Q: The target is a coil containing protein from unclassified Zobellviridae.

Target sequence: MFSKDTNIIRGHSEREVERKVKEFIYVREESRDEEWEAHPEGVQYQPARLFGHKPWFCVVSRVKSDV

Starting nanobody: EVQLLESGGGEVQPGGSLRLSCAASGFTISDEFMSWYRQAPGKQREWVSTIKEDGSTKYAESVKGRFTISRDNAKNTLYLQMSSLRAEDTAVYYCATLLSLRIPGSGFAVKRYWGQGTLVTVKP

A: Every structure and every effect on binding described here is a computed prediction, not a measurement.

Q: With residues numbered sequentially along each chain, what does the binder substitution Ala109→Leu do?

A: It is predicted to be harmless, ranking about level with the start, which remains the running best. Ala109, in CDR3, only grazes the target's loop residues Pro40 and Gly42. The longer leucine rests against Pro40, but binder Ser106 loses its hydrogen bond to the backbone of target Glu41. Two hydrogen bonds appear elsewhere, with no net benefit.

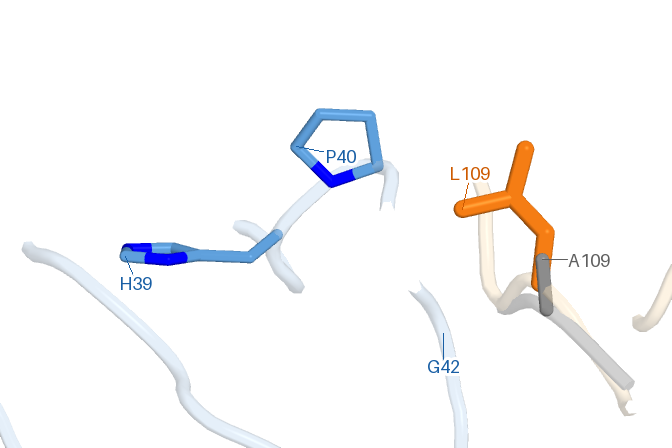
Ala109→Leu near target Pro40 and Gly42, with the old side chain gray, the new one orange and target residues blue. Throughout, dashed lines are the polar contacts of just the one model drawn; the discussion ignores those that don't recur across predictions.

Q: How does Ser106→His + Phe108→Val + Val110→Tyr fare?

A: It ranks worse. In the starting CDR3, Ser106 bonds to the backbone of target Glu41, Phe108 lies against target Glu14 and Glu18, and Val110 against target Glu18, Val21 and Lys22. The variant has no reliably predicted placement, so its contacts are unknown and no single substitution can be blamed.

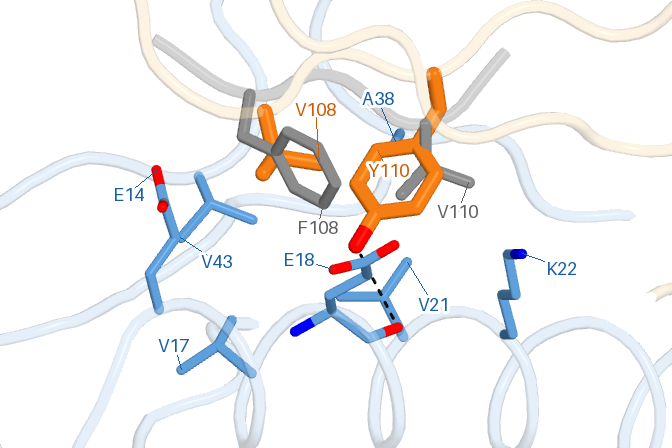
Val110→Tyr and Phe108→Val with target Glu14, Glu18, Val21 and Lys22.

Q: What about Phe33→Leu + Ser35→Asp + Gly107→Pro?

A: This is predicted to be very harmful. In CDR1, Phe33 leans on target Tyr26 and Ser35 just reaches it, while Gly107 in CDR3 brushes target Glu14. No dependable complex emerges afterward. A new charge near the tyrosine or a proline-stiffened loop could each be responsible.

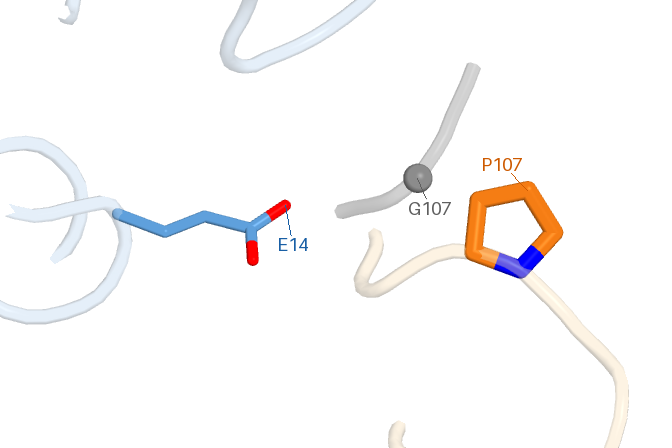
Gly107→Pro, overlaid on the earlier pose, near target Glu14.

Q: And Phe108→Asp?

A: The ranking hardly moves, and the running best stays. Aspartate keeps the packing against target Glu14 and Glu18 despite sharing their charge, and adds a backbone hydrogen bond to Glu14. The backbone-to-backbone bond with target Val43 also survives, although binder Ser100 stops packing against target Glu18. An aromatic ring therefore seems dispensable here, perhaps because the main chain does much of the work.

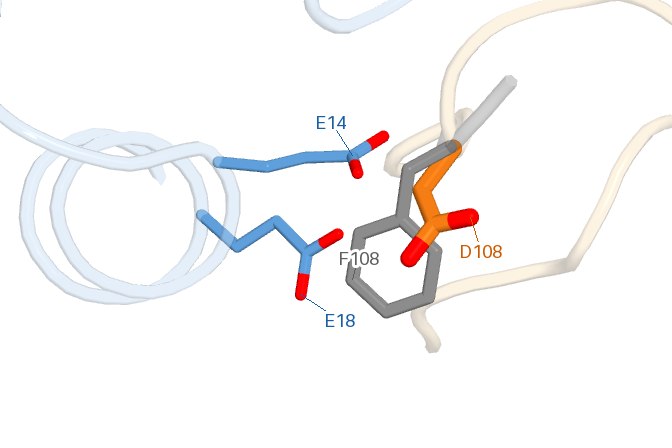
Phe108→Asp beside target Glu14 and Glu18.

Q: What happens with Arg112→Gly?

A: The design ranks far worse. Arg112, in CDR3, forms a salt bridge with Glu29 on the target's helix and a hydrogen bond to the backbone of target Trp36. Glycine has no side chain for such work and also loosens the loop, which may be why the variant cannot be placed with confidence.

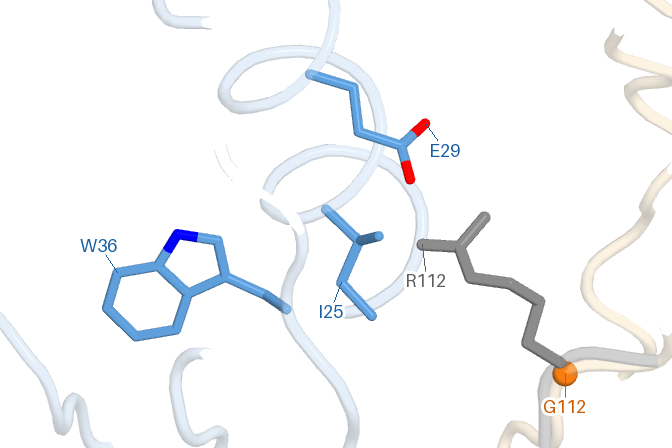
Arg112→Gly, overlaid on the earlier pose, with target Ile25, Glu29 and Trp36.

Q: What does Ser35→Asp do by itself?

A: It is predicted to be strongly harmful. The serine has only a glancing contact with target Tyr26, and the variant gives no trustworthy structure, so contacts explain little. Possibly the site is too enclosed for a charged group. This substitution alone could account for the earlier loss in combination.

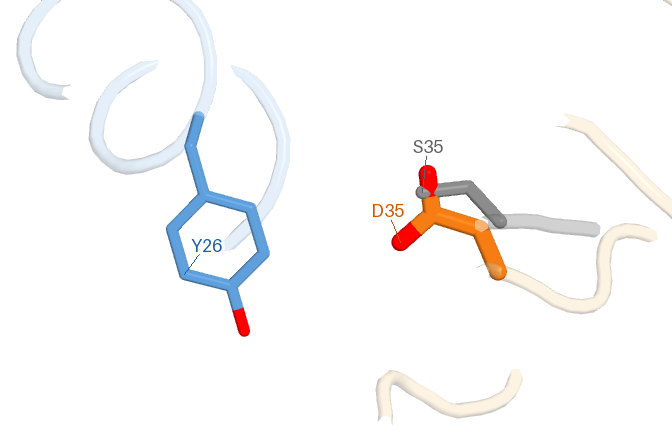
Ser35→Asp near target Tyr26.

Q: How about Ser106→Gly + Val110→Ala + Arg112→Lys?

A: That round ranks far worse, leaving the binder's position uncertain. Glycine removes the hydroxyl that bonds to target Glu41, and alanine offers less surface to target Val21 and its neighbours. Lysine keeps the positive charge but lacks arginine's broad, forked tip, so it may not reach both Glu29 and Trp36 on the target. These effects cannot be separated here.

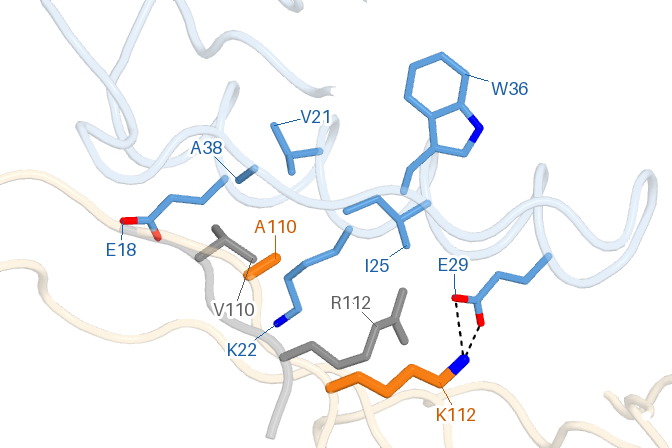
Val110→Ala and Arg112→Lys with target Val21, Lys22, Glu29 and Trp36.

Q: What comes of Ser35→Tyr?

A: It ranks far worse than the running best. A bulky ring replaces a small side chain at the edge of target Tyr26, and no credible binding arrangement is predicted. Since both aspartate and uncharged tyrosine do badly, charge cannot be the whole story. The position may have room only for something small and neutral.

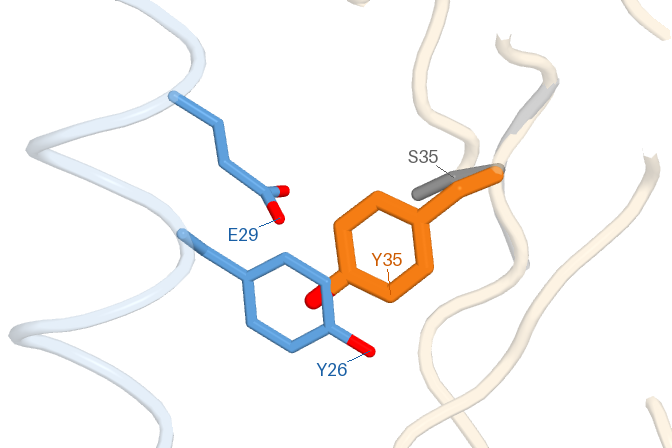
Ser35→Tyr, overlaid on the earlier pose, with target Tyr26 and Glu29.

Q: And Phe33→Leu + Ser106→Asp + Arg112→Ile?

A: Together they are predicted to be very harmful. The original residues engage target Tyr26, Glu41 and the Glu29–Trp36 pair, respectively, while the new contacts are unresolved. Isoleucine cannot form arginine's salt bridge, which fits the other losses at binder position 112, but the accompanying substitutions may contribute.

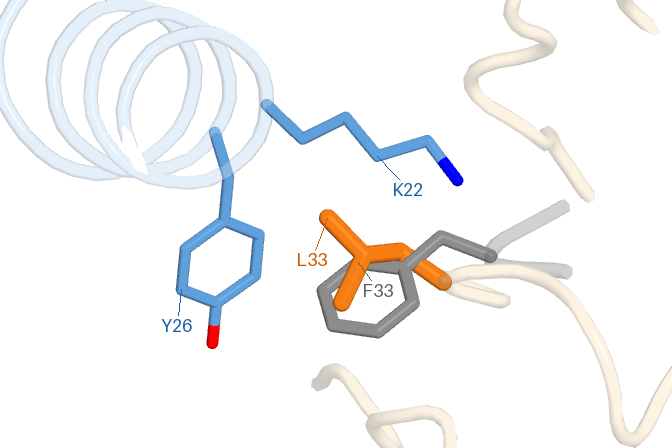
Phe33→Leu with target Lys22 and Tyr26.

Q: What does Leu98→Phe do?

A: It ranks much worse. Leu98, in CDR3, nestles against Lys22, Ile25 and Tyr26 on the target's helix, with a backbone hydrogen bond to Tyr26. Phenylalanine is also hydrophobic, yet the variant has no reliable pose. Its larger, rigid ring probably fits poorly in a space that suits leucine.

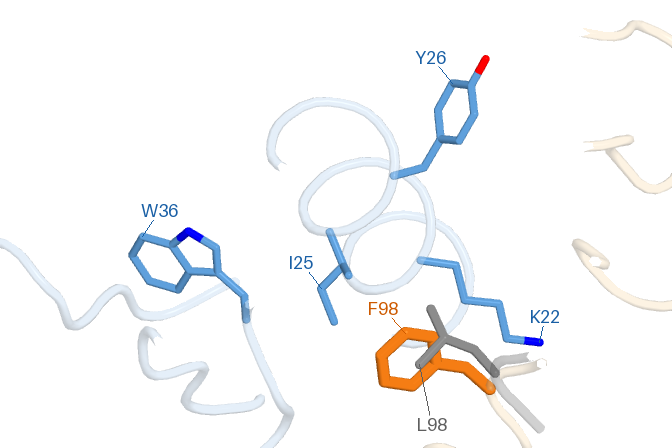
Leu98→Phe among target Lys22, Ile25, Tyr26 and Trp36.

Q: How does Phe33→Val turn out?

A: This substitution is predicted to be helpful, and it becomes part of the running best. Like phenylalanine, valine presses against target Tyr26 and makes a backbone hydrogen bond to it. Elsewhere, binder Ser106 loses its bond to target Glu41, so the contacts do not explain the gain. A compact side chain may simply sit more easily beside the tyrosine.

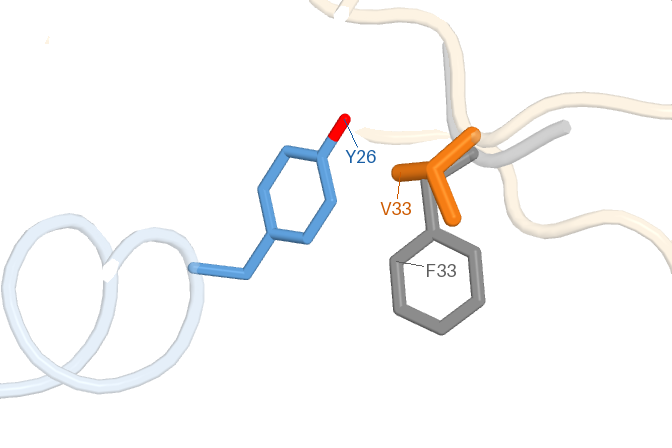
Phe33→Val beside target Tyr26.

Q: On that background, what about Ala109→Gln?

A: It is predicted to be harmless, but is not carried forward. Where alanine skims the target's loop, glutamine lies against Pro40 and hydrogen-bonds to its backbone. As with leucine at this position, added contact does not necessarily improve the ranking.

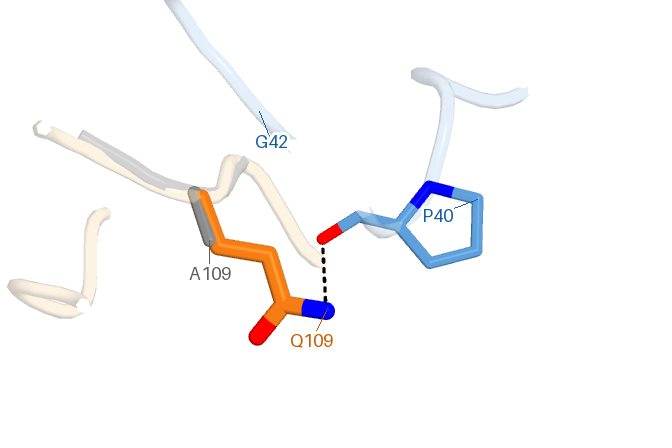
Ala109→Gln near target Pro40 and Gly42.

Q: What is the result of Glu32→Asp + Val33→Arg + Val110→Phe?

A: It ranks about the same, so the running best is unchanged. Binder Asp32 preserves the salt bridge to target Lys22. Arg33 still rests on target Tyr26, trading its backbone hydrogen bond for a salt bridge to target Glu30. Phe110 reaches beyond target Val21 and Lys22 to Glu18, Ala38, Val43 and Cys58. Other polar contacts appear, but binder Trp47, Arg112 and Trp114 lose contacts with target Asp33, Trp36 and Glu35, respectively. Gains and losses may cancel.

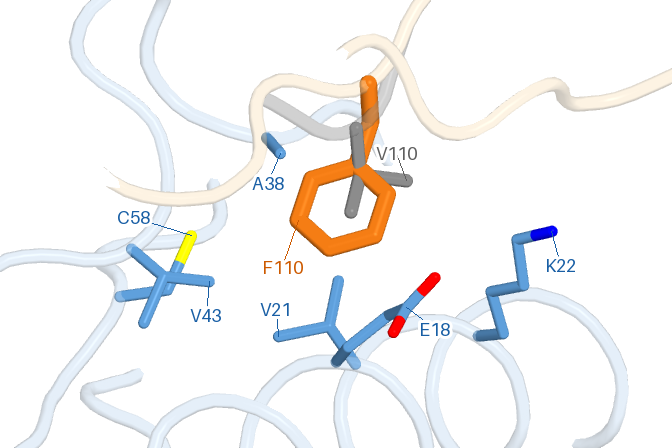
Val110→Phe among target Glu18, Val21, Lys22, Ala38, Val43 and Cys58.

Q: And Thr97→Gln + Leu98→Phe + Ser106→Asn?

A: The combination ranks far worse, with no well-defined complex. In the running best, Thr97 and Ser106 scarcely meet the target, whereas Leu98 sits against its helix. Leu98→Phe is very harmful alone in the predictions and is the likeliest cause, though that does not clear the other two.

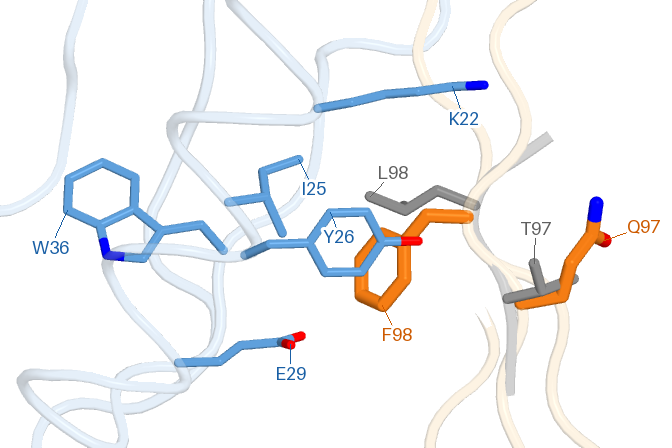
Leu98→Phe and Thr97→Gln, overlaid on the earlier pose, with target Lys22, Ile25 and Tyr26.

Q: What about Val110→Arg?

A: It is predicted to be severely harmful. Valine contacts target Val21 and Lys22, and the arginine variant cannot be positioned reliably. Size alone seems an unlikely reason, since phenylalanine is tolerated here in one combination. More plausibly, a positive charge is ill suited to a hydrophobic patch next to a lysine.

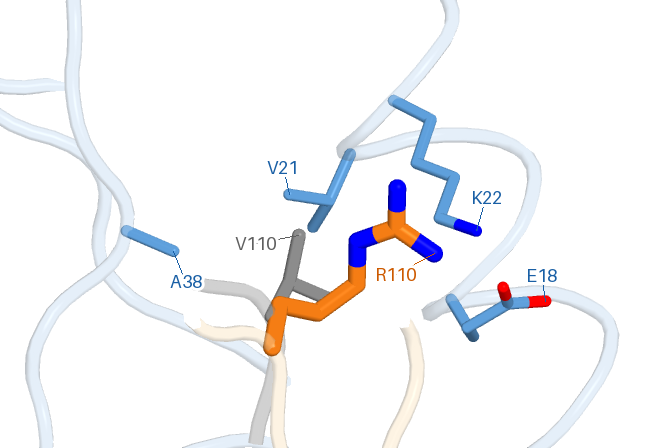
Val110→Arg, overlaid on the earlier pose, with target Glu18, Val21, Lys22 and Ala38.

Q: How does Phe108→Leu fare?

A: It ranks better and joins Val33 in the running best. Leucine gives up the ring's contact with target Arg15 but keeps the packing on target Glu14 and Glu18 and the backbone pairing with Val43. Binder Arg102 gains a salt bridge to target Glu14, while binder Trp47 loses a backbone bond to target Asp33. The smaller side chain may let CDR3 settle more favorably.

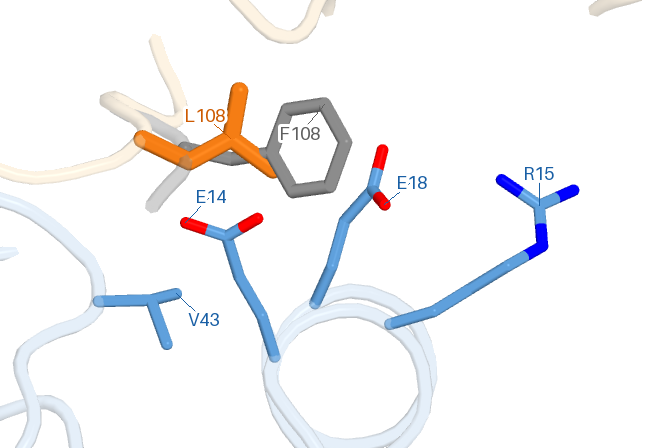
Phe108→Leu with target Glu14, Arg15, Glu18 and Val43.

Q: What happens with Leu98→Pro + Leu108→Ile + Arg112→Tyr?

A: This round ranks far worse and yields no dependable structure. It alters the binder's packing at target Ile25 and Tyr26, and at Glu14 and Glu18, while removing the charge that pairs with target Glu29. Proline also constrains the backbone and lacks an amide hydrogen. Earlier rounds cast suspicion on binder positions 98 and 112, but nothing is isolated here.

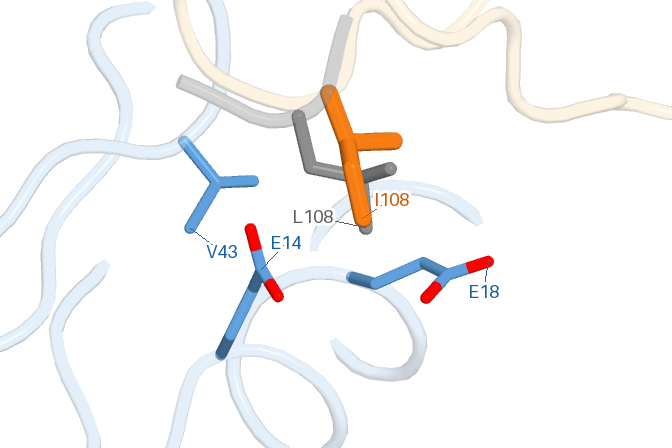
Leu108→Ile with target Glu14, Glu18 and Val43.

Q: And Val33→Phe + Leu108→Phe + Lys111→Gln?

A: The set is predicted to be very harmful. Binder Phe33 makes the same contacts with target Tyr26 as valine, and Phe108 keeps target Glu14 and Val43 but loses Glu18. Neither lysine nor glutamine at binder position 111 touches the target steadily, and the framework even gains contacts. Such modest shifts do not explain so large a drop. Undoing two helpful substitutions probably matters, and Lys111→Gln may too.

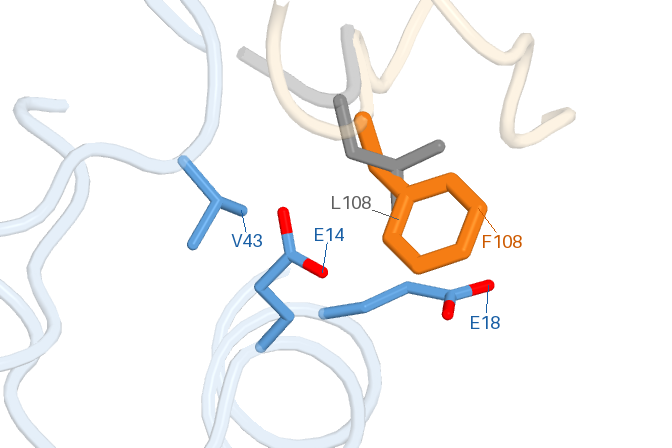
Leu108→Phe with target Glu14, Glu18 and Val43.

Q: What does Gly107→Asn + Ala109→Leu + Val110→Ile do?

A: It ranks better, and all three enter the running best. Gly107 pairs with target Glu41 backbone to backbone; asparagine also bonds to that backbone and adds packing against target Val43. Leu109 only skirts the target's loop. Ile110 retains target Val21 and Lys22 and adds Glu18 and Ala38, while binder Leu108 now also rests on target Val43. A snugger fit between the target's helix and loop is a plausible reason, but no one substitution can take the credit.

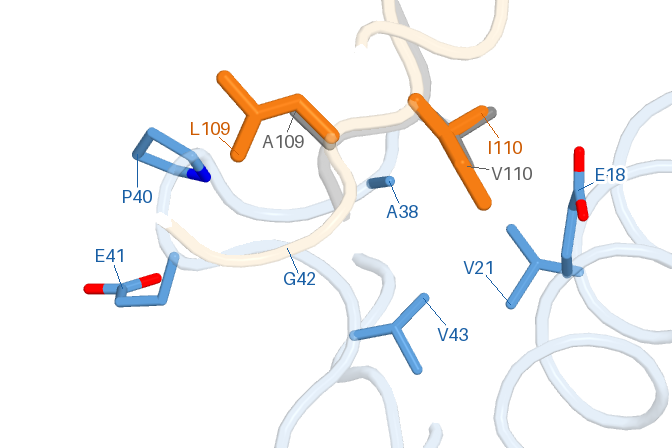
Val110→Ile and Ala109→Leu with target Glu18, Val21, Ala38, Pro40 and Val43.

Q: Which design is best overall?

A: The one carrying Phe33→Val + Gly107→Asn + Phe108→Leu + Ala109→Leu + Val110→Ile. It ranks far better than the start, and its interface is predicted with confidence.

Its sequence: EVQLLESGGGEVQPGGSLRLSCAASGFTISDEVMSWYRQAPGKQREWVSTIKEDGSTKYAESVKGRFTISRDNAKNTLYLQMSSLRAEDTAVYYCATLLSLRIPGSNLLIKRYWGQGTLVTVKP

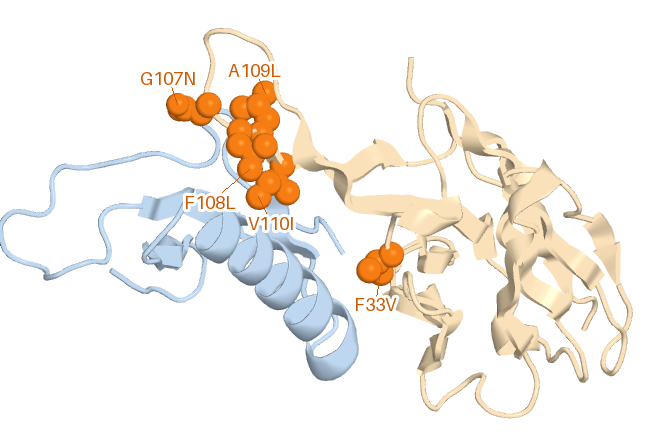
The whole final complex, with the target pale blue, the binder pale orange and side chains that differ from the start as orange spheres.

Q: So what does this target want from a binder?

A: The predictions favor well-fitted aliphatic side chains along the target's helix: binder Val33 on Tyr26, Leu98 on Lys22, Ile25 and Tyr26, and Ile110 around Val21 and nearby Ala38. Leucine does best at binder position 108, whose backbone pairs with target Val43. Asn107 adds contact with the same target loop, though its separate worth is unknown, and binder position 109 is permissive.

Around that packing, the favored design meets the target's acids with positive charges: binder Arg112 with Glu29, Arg102 with Glu14, and framework Lys58 and Arg45 with Glu30 and Glu35. Framework Tyr37 and Trp47 also cover target Glu29, and binder Ser100 hydrogen-bonds to target Glu18 and Lys22. Of these binder residues only Arg112 is varied, and every design lacking it ranks far worse.

The predictions therefore argue for keeping that arginine and for avoiding charge or bulk at binder position 35, phenylalanine at 98 and arginine at 110. They appear to reward a good fit more than additional contacts alone.